Designing a minibinder against UDP-3-O-(3-hydroxymyristoyl)glucosamine N-acyltransferase

The target is UDP-3-O-(3-hydroxymyristoyl)glucosamine N-acyltransferase from Sinimarinibacterium sp. NLF-5-8.

Target sequence: MHTFKHVFHNGVSAPAYRWKNPDGSEGGIVAASATIDPTVTIQLGAEVCPGASIGEAASIGEGAEIDEHACIGADASIGSDTRISGYVCIGKGVSIGAGAWIGRDARIDNGARIDEGVSLA

Starting binder: SSPPIKVRARMKDADGRRIFVNFEVPSFEDVQVVLEVVRAFKASGKPFTREDVLRAIDEALAKLNQ

Predicted structure:
Amino acid sequence: MHTFKHVFHNGVSAPAYRWKNPDGSEGGIVAASATIDPTVTIQLGAEVCPGASIGEAASIGEGAEIDEHACIGADASIGSDTRISGYVCIGKGVSIGAGAWIGRDARIDNGARIDEGVSLA
Amino acid sequence: SSPPIKVRARMKDADGRRIFVNFEVPSFEDVQVVLEVVRAFKASGKPFTREDVLRAIDEALAKLNQ
Repeated sequence: MHTFKHVFHNGVSAPAYRWKNPDGSEGGIVAASATIDPTVTIQLGAEVCPGASIGEAASIGEGAEIDEHACIGADASIGSDTRISGYVCIGKGVSIGAGAWIGRDARIDNGARIDEGVSLA
Repeated sequence: SSPPIKVRARMKDADGRRIFVNFEVPSFEDVQVVLEVVRAFKASGKPFTREDVLRAIDEALAKLNQ
């Protein structure tokens, strides 16, 4: 695995690599310390910060920001330009629209739908 | 025992003006009710004010907690 030092959107500098999506396309920047299931799709411009985890078949939209130690459940869909703050726990099958903001430490129940432009804290 | 959840939804009225709906609710079930009302206003295509949305949310939350 080829890693490089990257300054993430939250100002943290850490080893990172470019994610390779299951369909062969290049994806976003992922911290080396993140735990990401190989079936996950991470679109260009998205970032996954140190210590985050992303479950099977989750989808991370273009430009989305997954902050430190956030947990994204299996089959979750995170919309473009959405920010998932640190230590957030996103349940299985959650759908979050574009431009949403989920505040630090929030817990989002399985199967929930969070519309575009919504902030939860 | 859980802390209340602060919900902020950004909406645009018929004139394109940005309005914010802010609620503090005790559970995620309440969050879903708030968001369902917001969705209904966004989908209606009819003009609305921020006060219309707030009133509808208050009513929906009151029914949930009866």

However plausible they look, the structures and binding effects here are computed predictions, not measurements.

The first design swaps the binder's phenylalanine 28 to asparagine, leucine 35 to glycine and arginine 39 to aspartate, which compromises predicted affinity. All three sit in the first helix. Neither this design nor the start has a reliable pose, so contacts cannot explain the drop. The start remains the current lead.

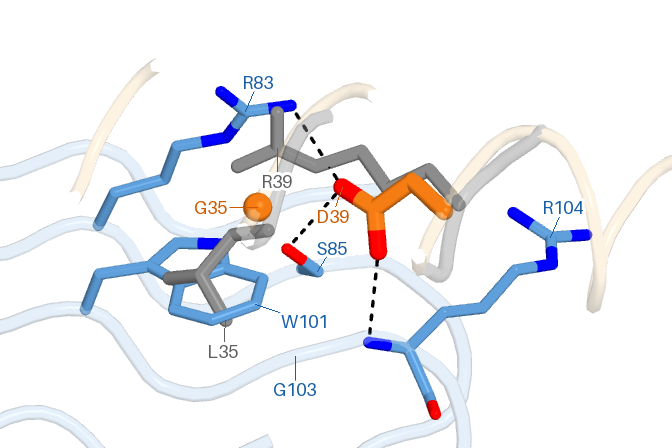
Arginine 39 to aspartate and leucine 35 to glycine (old side chains gray, new orange), with the old binder overlaid on the new pose near target Arg83, Trp101 and Arg104 (blue). Dashes in these pictures mark polar contacts in a single prediction; the text follows the consensus of the predictions, so the two can differ.

Bearing lysine 6 to glutamate in the first strand and phenylalanine 28 to methionine, the binder is expected to bind with about unchanged strength. Its placement is still uncertain, and neither swap is kept.

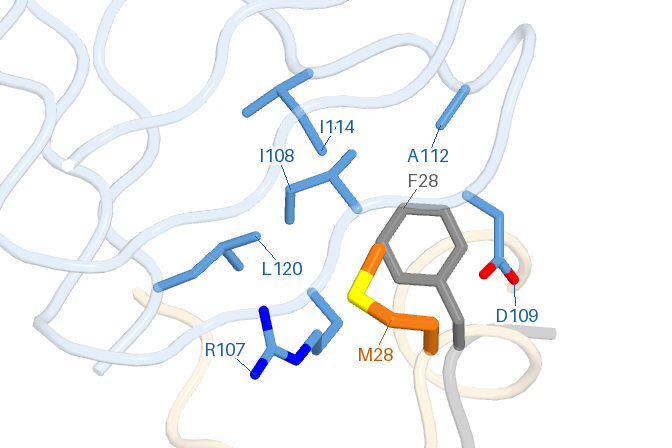
Phenylalanine 28 to methionine, with target Ile108, Ile114 and Leu120.

With lysine 6 to glutamate, arginine 8 to threonine and phenylalanine 23 to arginine, modelled binding is stronger than in the current lead. A credible pose appears: binder Glu6 and Thr8 form backbone hydrogen bonds with target Ala121 and Ser119, pairing strand with strand. Arg23, in the binder's second strand, makes no lasting contact. Threonine favors strands and may help the pairing, but no swap is isolated. All three carry forward.

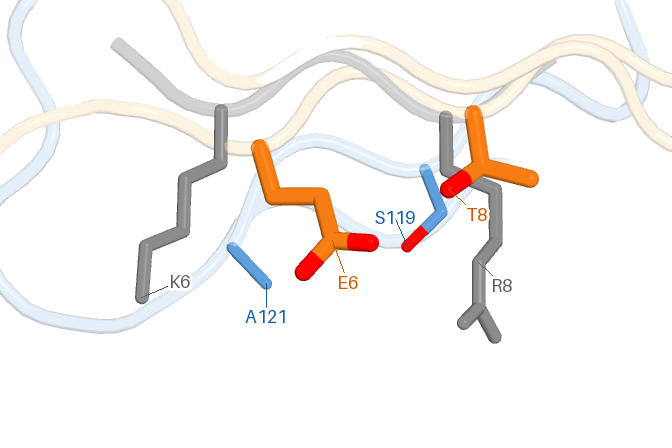
Lysine 6 to glutamate and arginine 8 to threonine, with target Ser119 and Ala121.

The design with glutamate 6 to arginine, arginine 10 to histidine and phenylalanine 28 to leucine loses predicted affinity. In the lead, Arg10 only grazes target Glu116 and Gly117, while Phe28 rests against target Ile108, Asp109, Ala112 and Ile114. The smaller leucine may cover that patch less well, but without a dependable new pose the cause stays open.

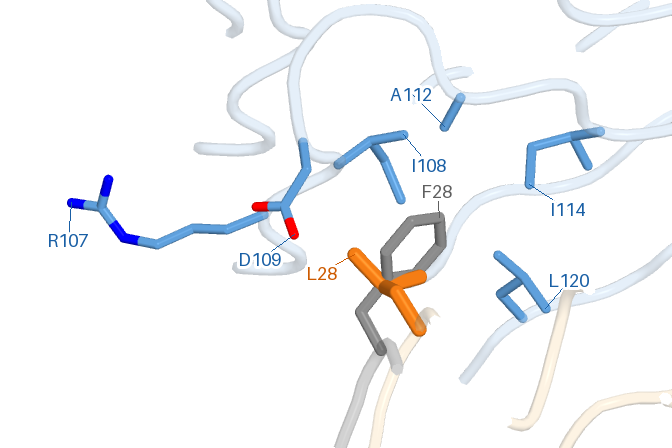
Phenylalanine 28 to leucine, with target Ile108, Asp109, Ala112 and Ile114.

Swapping threonine 8 to isoleucine and arginine 39 to glutamate severely compromises computed affinity, and the pose becomes uncertain. The lead's Arg39 forms a salt bridge with target Asp115 and hydrogen bonds to the backbone of target Arg113, despite that residue's like charge. Glutamate would probably repel the aspartate, though the loss of binder Thr8 may also matter.

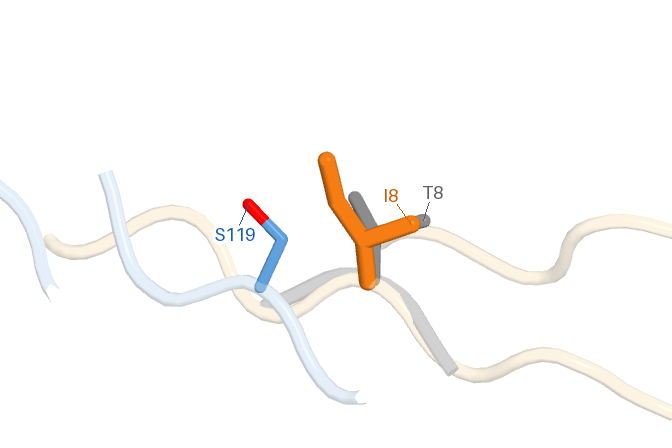
Threonine 8 to isoleucine, overlaid on the earlier pose beside target Ser119.

Bearing alanine 9 to valine and phenylalanine 28 to methionine, the binder is predicted to bind far more strongly. Its Ala9 only brushes target Gly117 and Val118, whereas Val9 packs against Val118. Its Met28 keeps contact with target Ile108 and reaches Leu120, giving up phenylalanine's other partners. Valine adds hydrophobic bulk well suited to a strand, and flexible methionine can adapt to a nonpolar surface, so either or both could be responsible. This becomes the current lead.

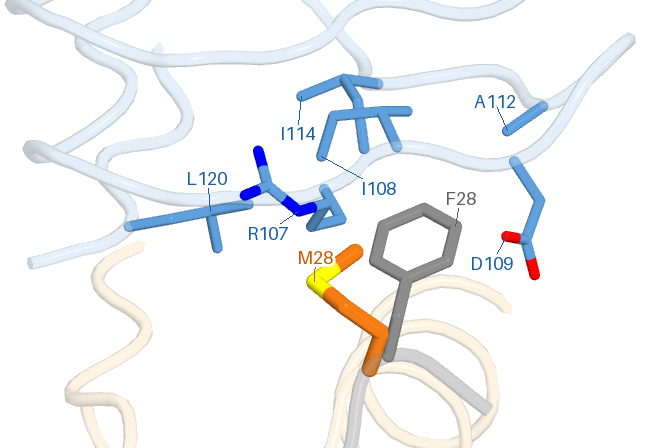
Phenylalanine 28 to methionine, with target Ile108, Ala112, Ile114 and Leu120.

With arginine 17 to lysine, lysine 46 to arginine and alanine 56 to glycine, computed binding is stronger than in the current lead. These sit in the binder's second strand, a loop and the second helix. None touches the target consistently before or after, so their contacts do not explain the gain. All three are kept.

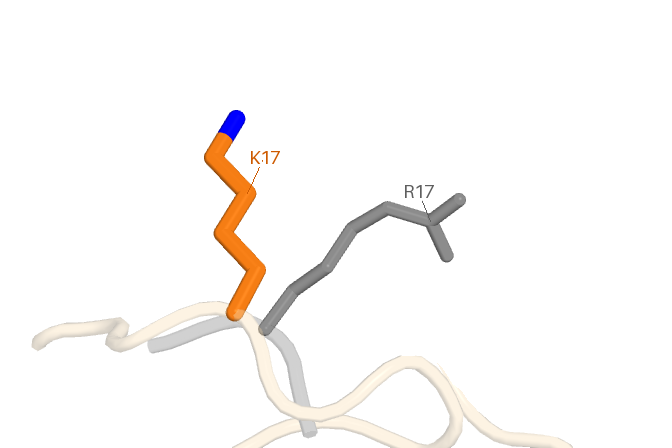
Arginine 17 to lysine, with no target residue near enough to draw.

The design with valine 9 to serine and aspartate 52 to glutamate loses a great deal of predicted affinity. Small, polar Ser9 merely skims target Gly117 and Val118, and binder Met28 and Arg39 lose their packing against target Leu120 and Asp115, respectively. Binder position 52, in the second helix, has no stable contact either way, which points toward the serine.

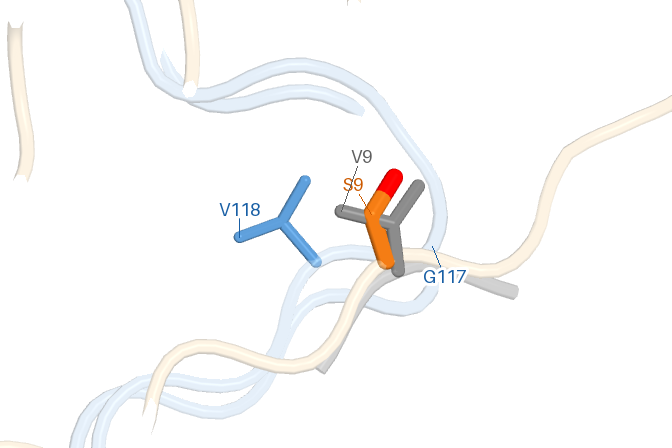
Valine 9 to serine, with target Gly117 and Val118.

Swapping valine 9 to serine, glutamate 29 to alanine and asparagine 65 to histidine sharply cuts expected affinity. Packing against target Val118 fades again, and binder Arg10 loses a hydrogen bond that it makes to the backbone of target Gly99 in the current lead. The binder's helical positions 29 and 65 make no steady contact in either design.

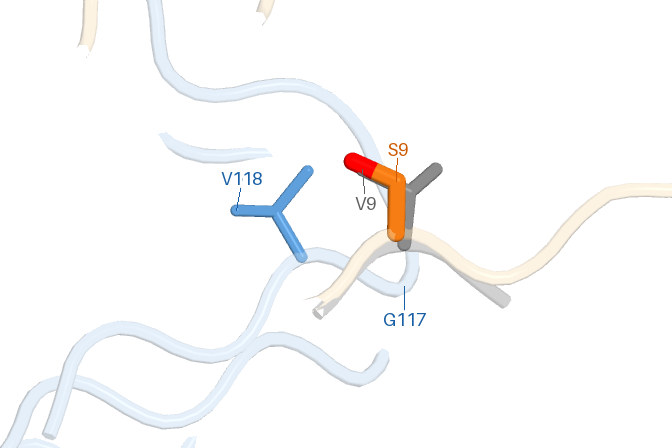
Valine 9 to serine, beside target Gly117 and Val118.

Bearing just valine 9 to serine and asparagine 65 to histidine, the binder is modelled as binding far less strongly. The same contacts go, so keeping Glu29 is no rescue. Ser9 is the one change common to these three designs, suggesting that hydrophobic contact with target Val118 helps hold the wider interface in place.

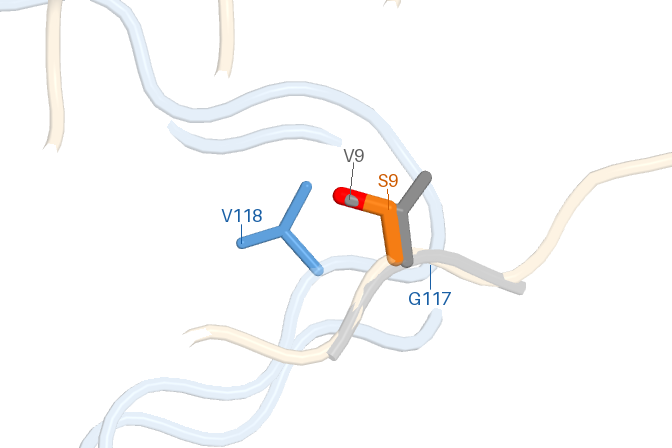
Valine 9 to serine, shown with Gly117 and Val118 of the target.

With glutamate 6 to asparagine, arginine 10 to lysine and valine 31 to isoleucine, predicted binding is much weaker than in the current lead. Binder Asn6 and Lys10 retain the backbone bonds to target Ala121 and Gly117, but the bond to target Gly99 disappears, perhaps because lysine lacks arginine's reach and forked hydrogen-bonding tip. In the first helix, Ile31 contacts target Leu120 as valine does, yet binder Met28 no longer does, possibly crowded out by the extra bulk.

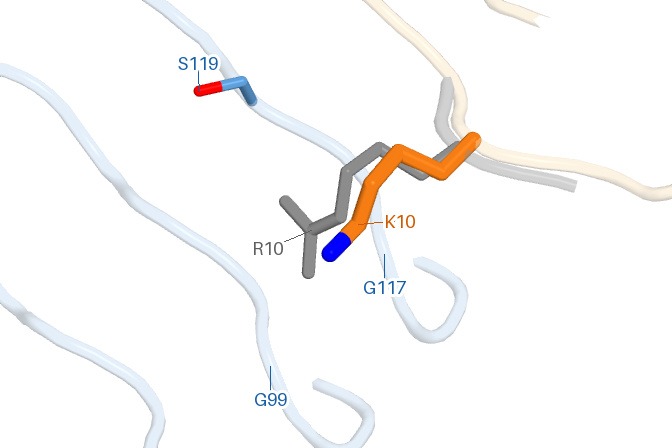
Arginine 10 to lysine, with target Gly99, Gly117 and Ser119.

The design with valine 9 to leucine, arginine 10 to proline and valine 31 to histidine loses much of its computed affinity and has no trustworthy pose. Proline lacks a backbone NH and distorts strands, so it could disrupt pairing at target Gly117. Leucine may also fit target Val118 poorly, and histidine is a polar partner for target Leu120. These effects cannot be separated.

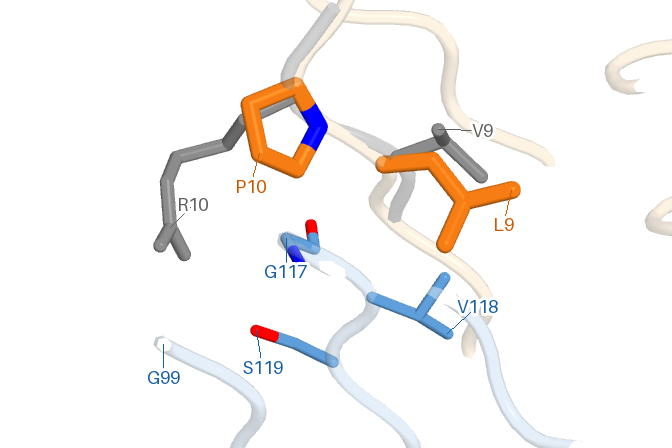
Arginine 10 to proline and valine 9 to leucine, overlaid on the earlier pose near target Gly99, Gly117 and Val118.

Swapping serine 2 to proline and methionine 11 to valine badly compromises predicted affinity. Neither position, in a loop and the first strand respectively, holds a target contact before or after. Binder Arg10 nevertheless loses its bond to target Gly99. Changing its neighbor might shift it, but the contacts show no direct cause.

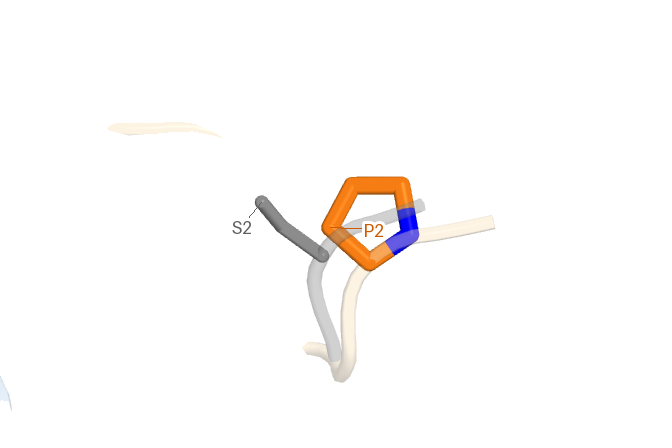
Serine 2 to proline, with no target residue close enough to show.

Bearing valine 31 to tyrosine and glutamine 32 to serine, the binder is expected to bind far less strongly, and it cannot be placed reliably. The lead's Val31 sits against target Leu120, while its Gln32 only grazes the target loop from Ala112 to Ile114. A tyrosine ring may be too large for valine's space, though the serine could contribute.

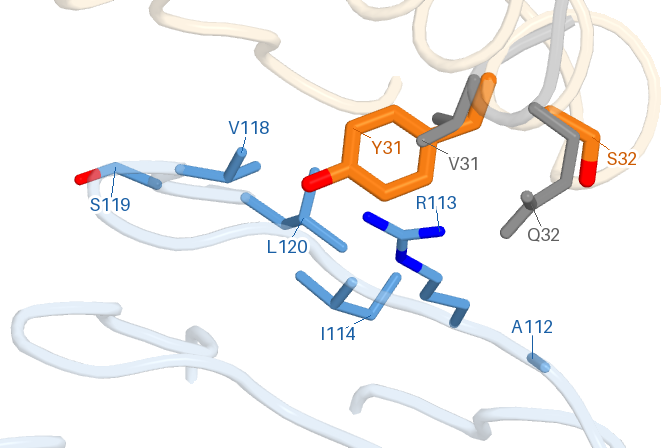
Valine 31 to tyrosine and glutamine 32 to serine, overlaid on the earlier pose near target Ala112, Arg113, Ile114 and Leu120.

With valine 7 to serine, threonine 8 to histidine and arginine 39 to tyrosine, modelled binding is far weaker than in the current lead, and no clear pose emerges. The swaps remove a hydrophobic partner of target Leu120, a strand-favoring residue opposite target Ser119 and the charge that pairs with target Asp115. Any of these could matter.

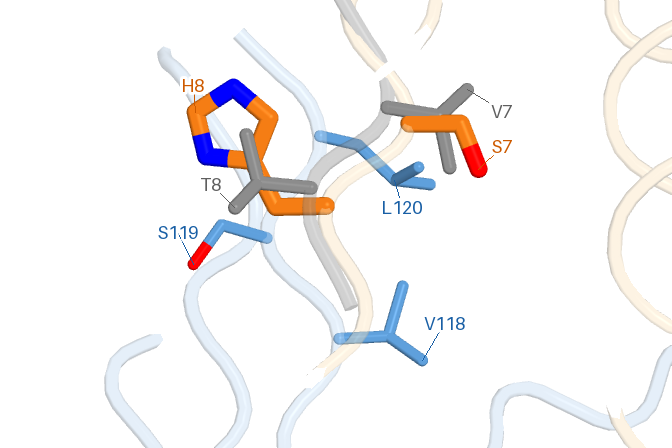
Threonine 8 to histidine and valine 7 to serine, overlaid on the earlier pose near target Val118, Ser119 and Leu120.

The design with glutamate 6 to alanine, arginine 10 to glutamine and arginine 39 to lysine loses heavily in predicted affinity, and its pose is unresolved. Both arginines hydrogen bond to target backbone in the lead, at Gly99 and Arg113. Their replacements may not reproduce that geometry, even though lysine keeps the charge, but no single swap can be blamed.

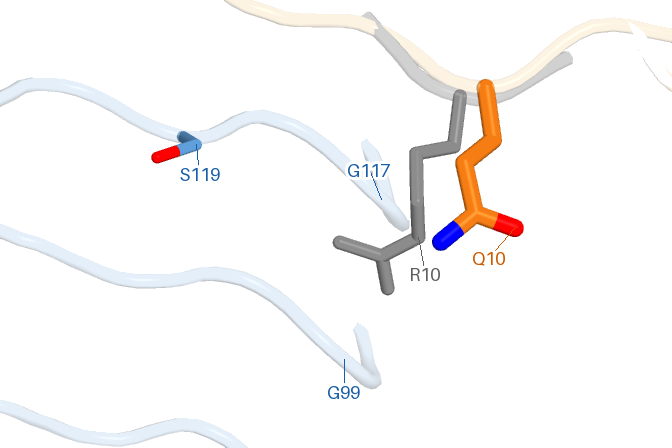
Arginine 10 to glutamine, with target Gly99, Gly117 and Ser119.

The best design overall is the seventh, which has a confidently modelled interface and is predicted to bind far better than the start. It carries Glu6, Thr8, Val9, Lys17, Arg23, Met28, Arg46 and Gly56.

Final binder: SSPPIEVTVRMKDADGKRIFVNREVPSMEDVQVVLEVVRAFKASGRPFTREDVLRGIDEALAKLNQ

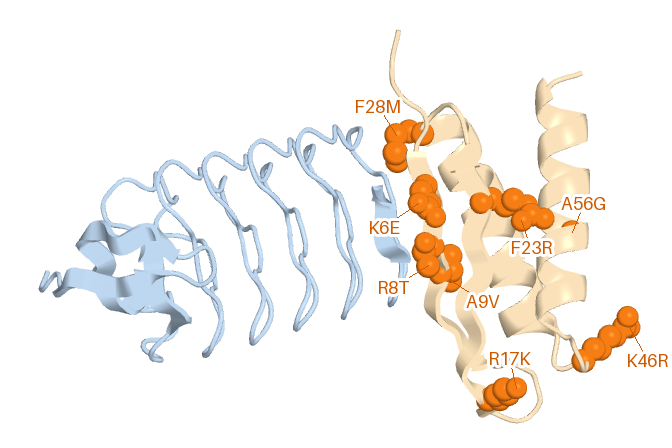
The final complex, with the target pale blue, the binder pale orange and side chains that differ from the start as orange spheres.

For this target, the predictions favor a binder strand whose positions 6, 8 and 10 pair through the backbone with target Ala121, Ser119 and Gly117, with glutamate and threonine faring best at 6 and 8. Beside it they favor aliphatic side chains: binder Val9 on target Val118, binder Ile5, Val7 and Val31 on target Leu120, binder Met28 across target Ile108 and Leu120, and binder Leu35 across target Ile114 and Val118. Arginine is preferred at 10, reaching target Gly99, and at 39, engaging target Arg113 and Asp115.

The clearest thing to avoid is serine at 9. Designs with proline in the pairing strand, larger residues at 31 or a replacement for either arginine, even lysine, are also predicted to bind less well, although each of those swaps comes bundled with others.